Biochemist: This site on the probable glycine cleavage system H protein sets exposed valines and a phenylalanine among acidic side chains. How does a binder cover a greasy patch with so much charge around it?

The target is: MKVEGYEVKEGFYYTATHEWASVEGAKIRIGLSDFAQKSLHEIVFVELPHKGAKVSQKNSIGTVESVKAVSEVFSPVSGEIIEVNEKLLDKPELINEKPYEEGWIAIIKADKIHADLKNLMNTENYMHHVKEEAKKH

The starting minibinder, of 73 residues, is: EDEEDELFEEFEELLEELREEMQEALAEVEDEEDRKEALKEFRRAFRALYRRYRRRLRNRRRRRRRRRRRRRR

In silico complex, binder last:
């Protein structure tokens, strides 16, 4: 789906800071949205979270360096990091090229997924959020 | 502990310096293909800097654990 020229992946959940969460059975995959990667421009480095780390919803789990800025990645859910996308150490541009696919950052085993999802935006709410964020130019 | 904080702070400073070098270099590049090549080189440089930091951190932790075991007998 598109809003203001930005892709929004249907069926994903989103944070106000433009991280996405995909529910994949018992696991939550996370990454940066198309709005985030376009706002950051070319990404040159990703500081990944550590496998095994305990994280809380809205807390920083890593950083992204771009030609424009350094940005923190905030966790959409609370839980344990069980996988990280190590390909991003070699090819950080995957976040720019495929933000909802190969550009994923981490997989989290969430303990209270239903409670956490209530604090996130669904696709429709996020499209409205992107429309409002796009006006800030 | 304090030594690991110093390694991290040094790493953060080097990241900032490398980013500034990148921004200066990219500001002078007019051709899109030349820009892509410069970004590719900078991505390798960021990766190398991170790998060096991780190696230094791992070596510091290994040496610290060996020293603590000898003192705590």

Structural biologist: It lays two helices across the site. All the structures and binding effects we discuss are computed, with nothing measured at the bench.

Biochemist: Weaker or stronger: the binder with Arg35 to Glu and Arg47 to His?

Structural biologist: Much weaker, by prediction. These helix 2 arginines form salt bridges with target Glu42 and Asp90, respectively, and the variant has no reliable placement. Losing both bridges may be why, though neither mutation is tested alone.

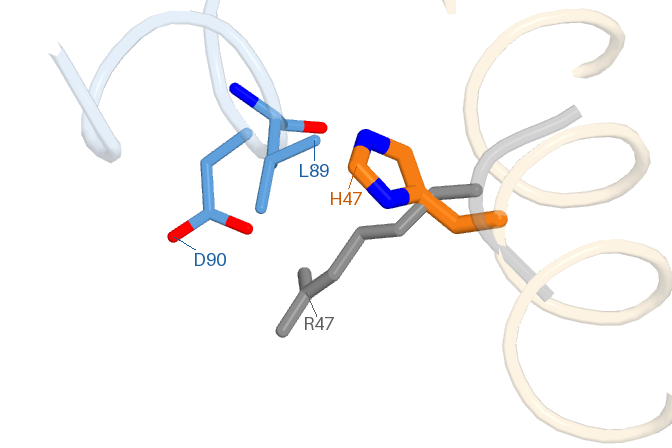
Arg47 to His, overlaid on the earlier pose near target Leu89 and Asp90, with the old side chain gray, the new orange and target residues blue. Each close-up shows one of several predicted models, with close polar atoms joined by dashes; the discussion ignores those that don't recur across predictions.

Biochemist: Suppose Arg19 to Tyr and Met22 to Asp are introduced. What happens to binding?

Structural biologist: It probably weakens sharply. On helix 1, Arg19 pairs with target Glu65 and rests on Val70, while Met22 covers target Val44 and Val67. No convincing complex emerges, perhaps because a salt bridge goes and a carboxylate faces nonpolar surface.

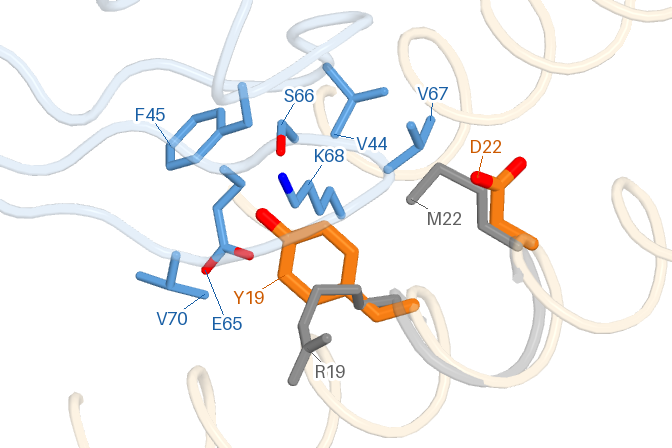
Arg19 to Tyr and Met22 to Asp, overlaid on the earlier pose near target Val44, Glu65, Val67 and Val70.

Biochemist: Would Met22 to His with Tyr50 to Leu count as affinity-maturing?

Structural biologist: No, predicted affinity erodes badly. Histidine brings polarity to the valine contact, and leucine removes the helix 2 ring lying against target Phe45 and Leu89. Either could matter, but the new arrangement is uncertain.

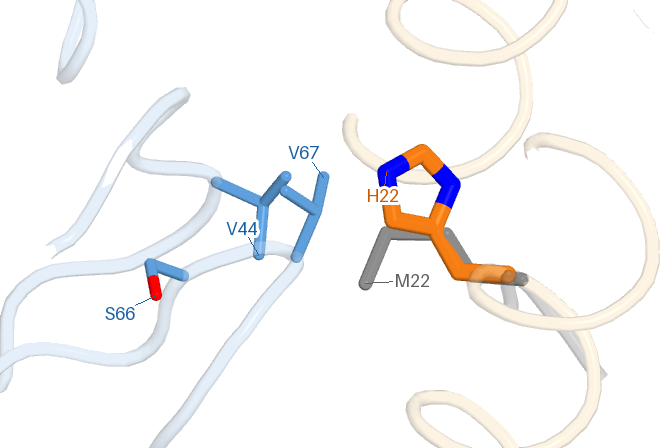
Met22 to His, overlaid on the earlier pose near target Val44, Ser66 and Val67.

Biochemist: Weaker or stronger with Arg19 to Tyr and Arg43 to Ser?

Structural biologist: Far weaker in the model, with no dependable pose. Arg43, on helix 2, hydrogen-bonds to the target's Ile43 backbone, pairs with its Glu93 and lies along its Val44 and Pro92. Serine seems too short for that, and Arg19's charge goes too.

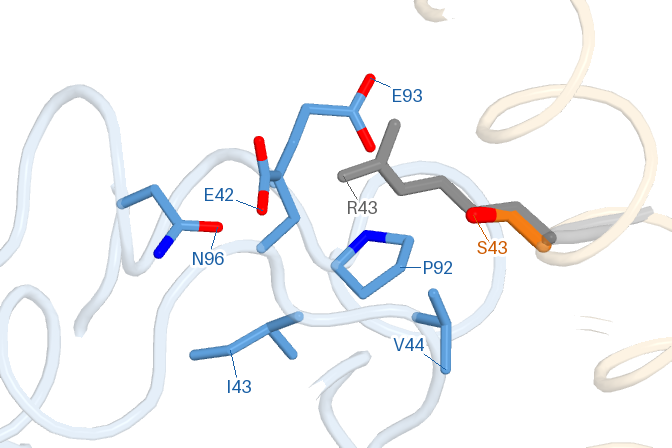
Arg43 to Ser, overlaid on the earlier pose near target Ile43, Val44, Pro92 and Glu93.

Biochemist: Suppose the step is Met22 to Leu with Phe46 to Ser?

Structural biologist: Binding likely falls steeply. Phe46, on helix 2, covers target Val44 and Phe45. Leucine keeps position 22 nonpolar, so I suspect the lost ring, but the mutations come together and the resulting pose is unclear.

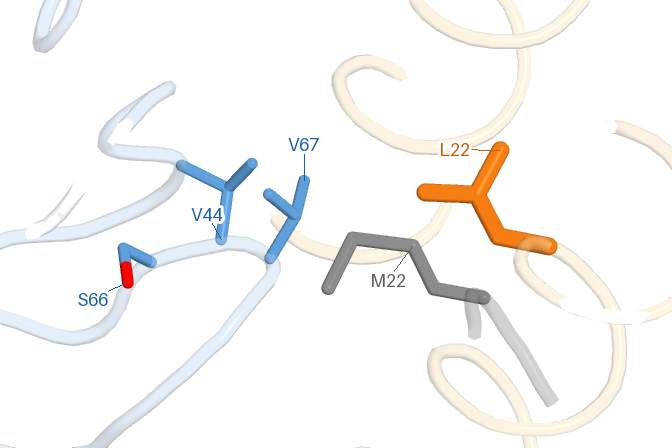
Met22 to Leu beside target Val44, Ser66 and Val67.

Biochemist: Do Met22 to Trp and Leu39 to Lys mature affinity?

Structural biologist: No, a large loss is predicted, and the binder finds no settled position. Tryptophan may crowd the target valines, while lysine adds charge where Leu39, on helix 2, leans against target Glu42.

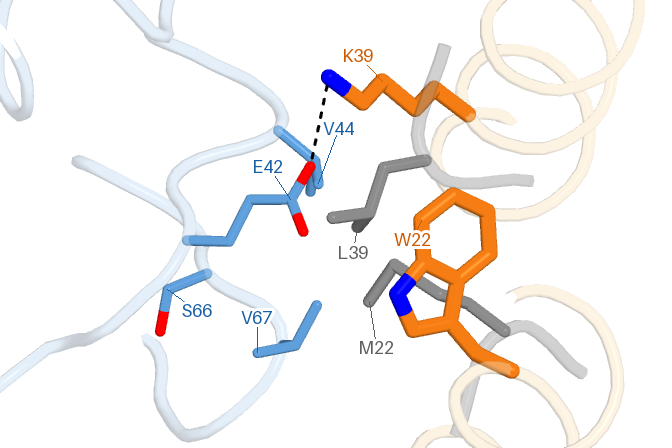
Met22 to Trp and Leu39 to Lys beside target Glu42, Val44 and Val67.

Biochemist: Weaker or stronger with Leu39 to Arg alone?

Structural biologist: Much weaker, the prediction says. Pairing with target Glu42 sounds plausible, yet no credible complex forms. Binder Arg35 already serves that acid, and I infer that position 39 needs nonpolar packing.

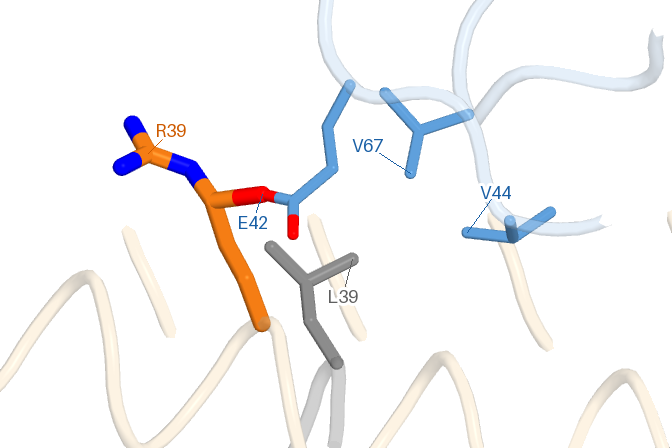
Leu39 to Arg beside target Glu42, Val44 and Val67.

Biochemist: What happens if Arg19 to Asn comes with Tyr50 to Trp?

Structural biologist: Binding probably drops a long way. Asparagine cannot keep the salt bridge to target Glu65, and tryptophan may fit poorly against target Phe45, though the geometry is unresolved. The starting design remains the running best.

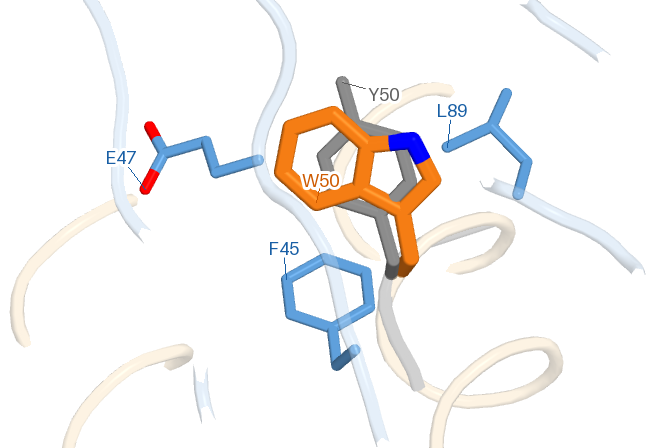
Tyr50 to Trp, overlaid on the earlier pose near target Phe45, Glu47 and Leu89.

Biochemist: Would Phe11 to Tyr with Arg54 to Glu be affinity-maturing?

Structural biologist: Yes, predicted affinity rises, and both enter the running best. On helix 1, Phe11 touches target Phe45; tyrosine instead lies against target Glu47 and hydrogen-bonds to it. Position 54, on helix 2, only grazes target Hi​s50 either way. The added hydroxyl is a plausible cause, but it isn't isolated.

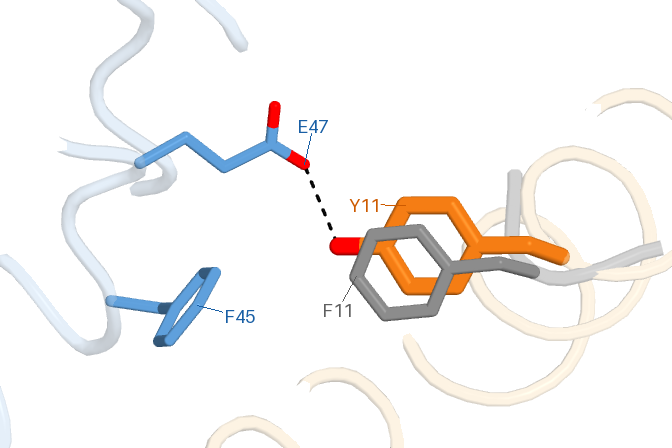
Phe11 to Tyr beside target Phe45 and Glu47.

Biochemist: Weaker or stronger: that binder with Gln23 to Asp?

Structural biologist: Weaker, as modelled, so Gln23 stays. Both side chains merely brush target Val67 from helix 1, so contacts don't explain it. Aspartate's poor helix propensity might contribute.

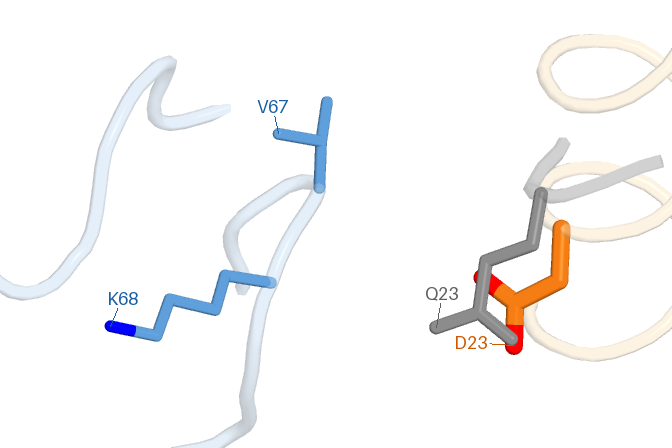
Gln23 to Asp beside target Val67 and Lys68.

Biochemist: Suppose Leu39 to Ile is introduced?

Structural biologist: Binding likely improves, and this becomes the running best. Isoleucine keeps the contact with target Glu42 and adds target Val67. Branching nearer the backbone appears to put nonpolar surface against that valine, a job lysine and arginine would suit poorly.

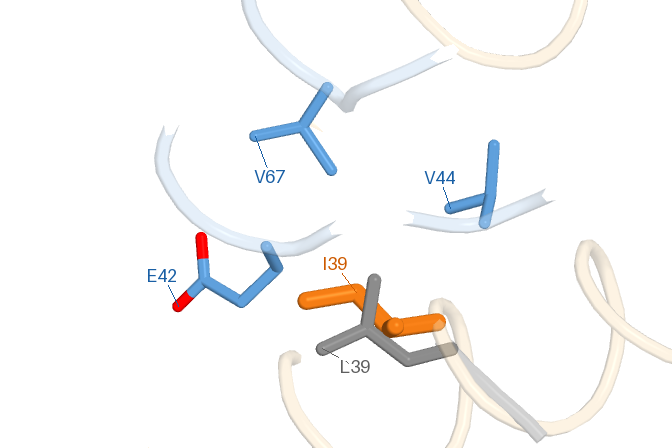
Leu39 to Ile beside target Glu42, Val44 and Val67.

Biochemist: Is Phe46 to Leu with Arg51 to Glu a maturing change?

Structural biologist: No, it greatly erodes computed affinity. Leucine retains target Val44 and Phe45 but misses Glu65, which the ring reaches in the running best. Reversing the charge at 51, also on helix 2, removes a salt bridge to target Asp90. A hydrogen bond gained between binder Gln23 and the target's Val67 backbone apparently cannot compensate.

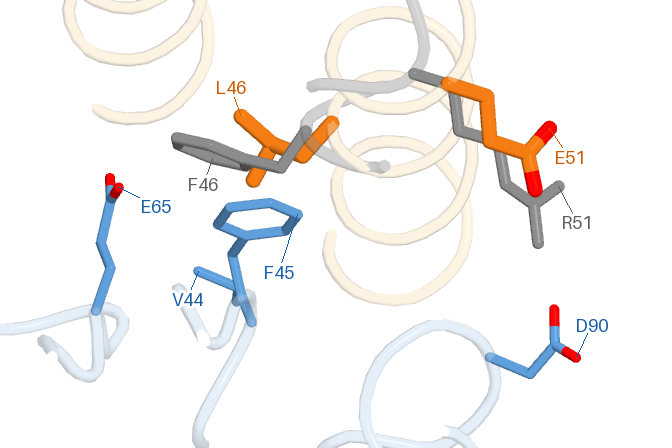
Phe46 to Leu and Arg51 to Glu beside target Val44, Phe45, Glu65 and Asp90.

Biochemist: Weaker or stronger with Phe8 to Arg and Leu14 to Val?

Structural biologist: Stronger, by prediction, and both helix 1 mutations carry forward. Phe8 has no lasting contact, whereas Arg8 forms a salt bridge with target Glu47. That acid loses its hydrogen bond to binder Tyr11 and gains packing from binder Tyr50. Position 14 stays off the target, so the charge pair is the likelier, though unproven, cause.

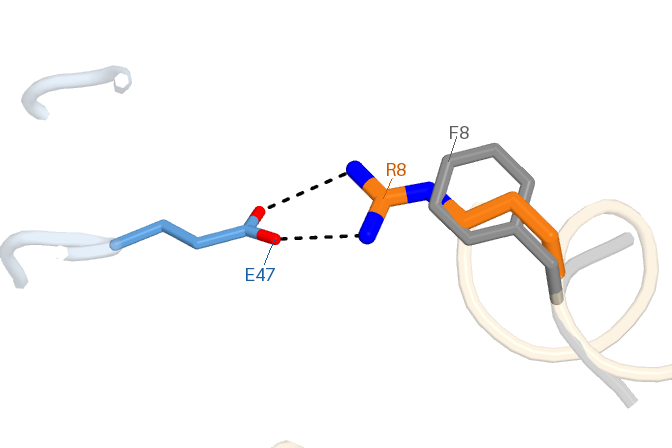
Phe8 to Arg beside target Glu47.

Biochemist: What would Glu1 to Ser and Ala38 to Ile do to binding?

Structural biologist: Probably very little, and neither is kept. Position 1, at the binder's tip, and position 38, in helix 2, make no persistent target contact before or after.

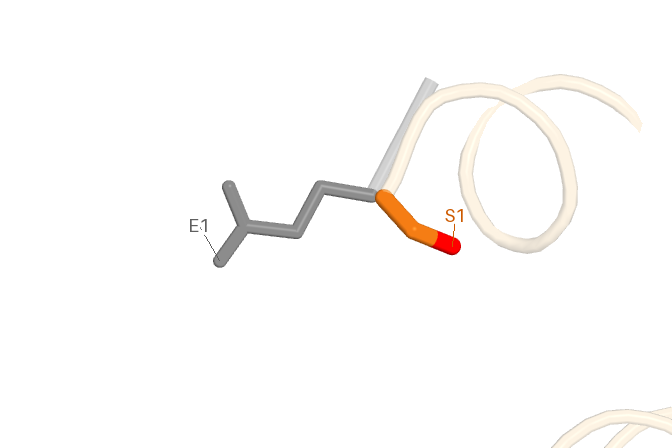
Glu1 to Ser, with no target residue near enough to draw.

Biochemist: Would Arg43 to Gln with Tyr50 to His mature affinity?

Structural biologist: No, predicted affinity stays about flat. Glutamine keeps the target's Ile43 backbone, Val44 and Pro92, and trades the Glu93 salt bridge for a hydrogen bond. Histidine retains target Phe45 and Glu47, adding a hydrogen bond to the acid. Binder Arg47 gains target Leu89, but binder Glu54 nears the like-charged target Glu47. Gains and losses may cancel, and the running best stands.

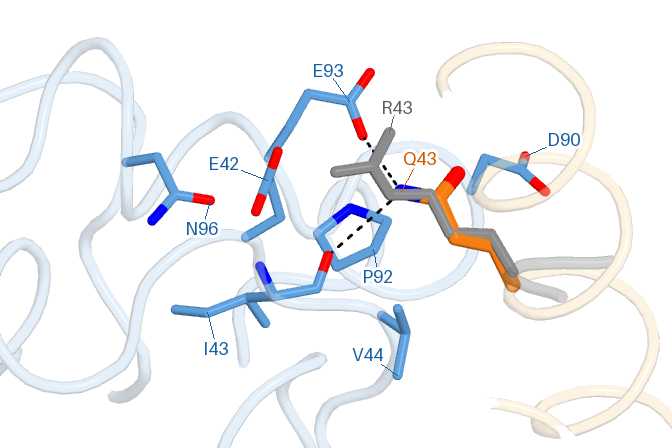
Arg43 to Gln beside target Ile43, Val44, Pro92 and Glu93.

Biochemist: Weaker or stronger with Arg43 to Lys?

Structural biologist: Neither, in the model, so arginine stays. Lysine loses the hydrogen bond to target Ile43 but still pairs with Glu93 and covers Val44 and Pro92. That backbone bond seems dispensable when those contacts survive.

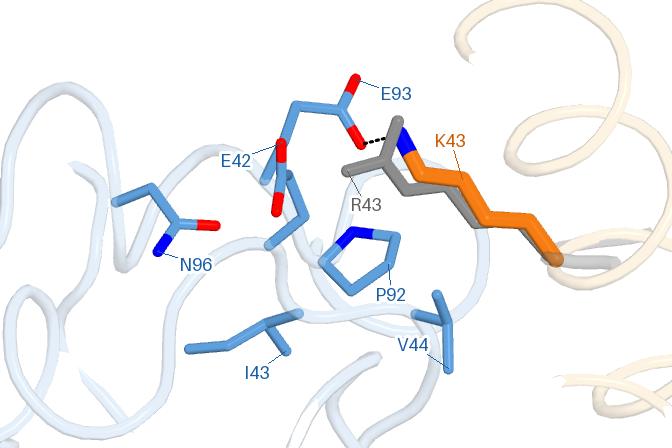
Arg43 to Lys beside target Ile43, Val44, Pro92 and Glu93.

Biochemist: Suppose the mutation is Arg52 to Glu?

Structural biologist: Little change is expected, and it isn't retained. Neither residue engages the target from this helix 2 position, which may be why reversing the charge is tolerated.

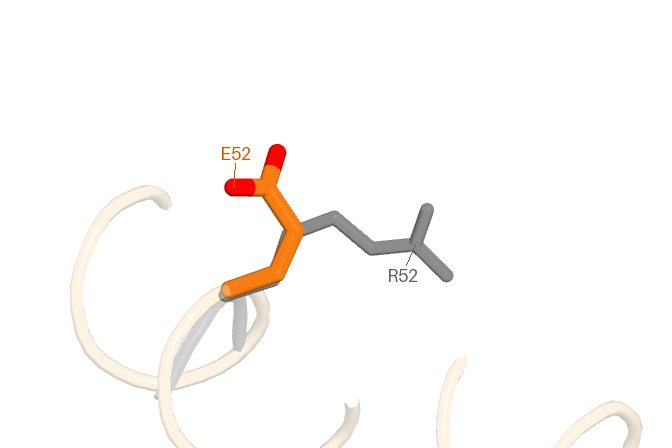
Arg52 to Glu, with no target residue near enough to draw.

Biochemist: Does Glu16 to Ala mature affinity?

Structural biologist: No, computed affinity holds roughly level, leaving the running best unchanged. Removing an acid might seem useful against an acidic site, but this helix 1 position has no stable target partner either way.

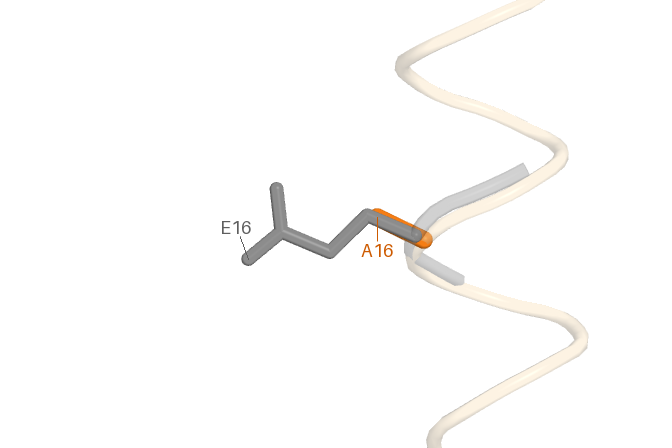
Glu16 to Ala, with no target residue near enough to draw.

Biochemist: Weaker or stronger with Phe46 to Ile?

Structural biologist: Far weaker, by prediction. Like leucine, isoleucine keeps target Val44 and Phe45 but loses Glu65, although binder Tyr50 gains a hydrogen bond to target Glu47. This mutation stands alone and suggests that the ring's breadth and reach matter, consistent with the serine and leucine variants.

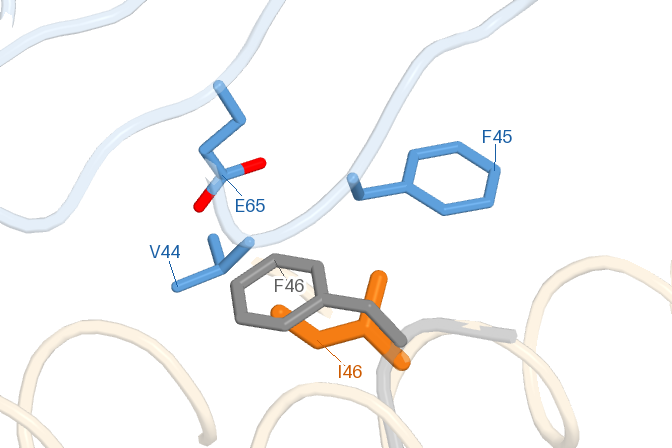
Phe46 to Ile beside target Val44, Phe45 and Glu65.

Biochemist: Which design comes out best overall?

Structural biologist: The one carrying Phe8 to Arg, Phe11 to Tyr, Leu14 to Val, Leu39 to Ile and Arg54 to Glu. It is predicted to bind far better than the start, with a confidently modelled interface.

Its sequence is: EDEEDELREEYEEVLEELREEMQEALAEVEDEEDRKEAIKEFRRAFRALYRRYERRLRNRRRRRRRRRRRRRR

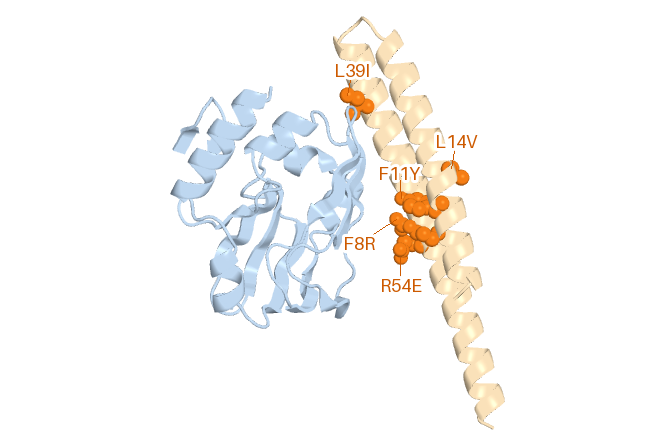
The final complex, with the target pale blue, the binder pale orange and side chains that differ from the start as orange spheres.

Biochemist: So what does this target want from a binder?

Structural biologist: The predictions favor a nonpolar center over target Val44, Phe45 and Val67, supplied by binder Met22, Leu26, Ile39, Phe46 and a ring at 50. Single mutations support phenylalanine at 46 and isoleucine at 39. Every replacement of Met22 fares badly, but always alongside another mutation.

Around that center, they favor binder arginines at 8, 19, 35 and 43 facing target Glu47, Glu65, Glu42 and Glu93, respectively, with those at 47 and 51 sharing target Asp90. Position 43 also accepts lysine, or glutamine together with histidine at 50, which suggests a long polar side chain suffices there.

They disfavor losing the ring at 46, a positive charge at 39, aspartate at 23, and combinations that strip salt bridges without replacing the contact. Charge seems to count where it meets a partner without disturbing the packing.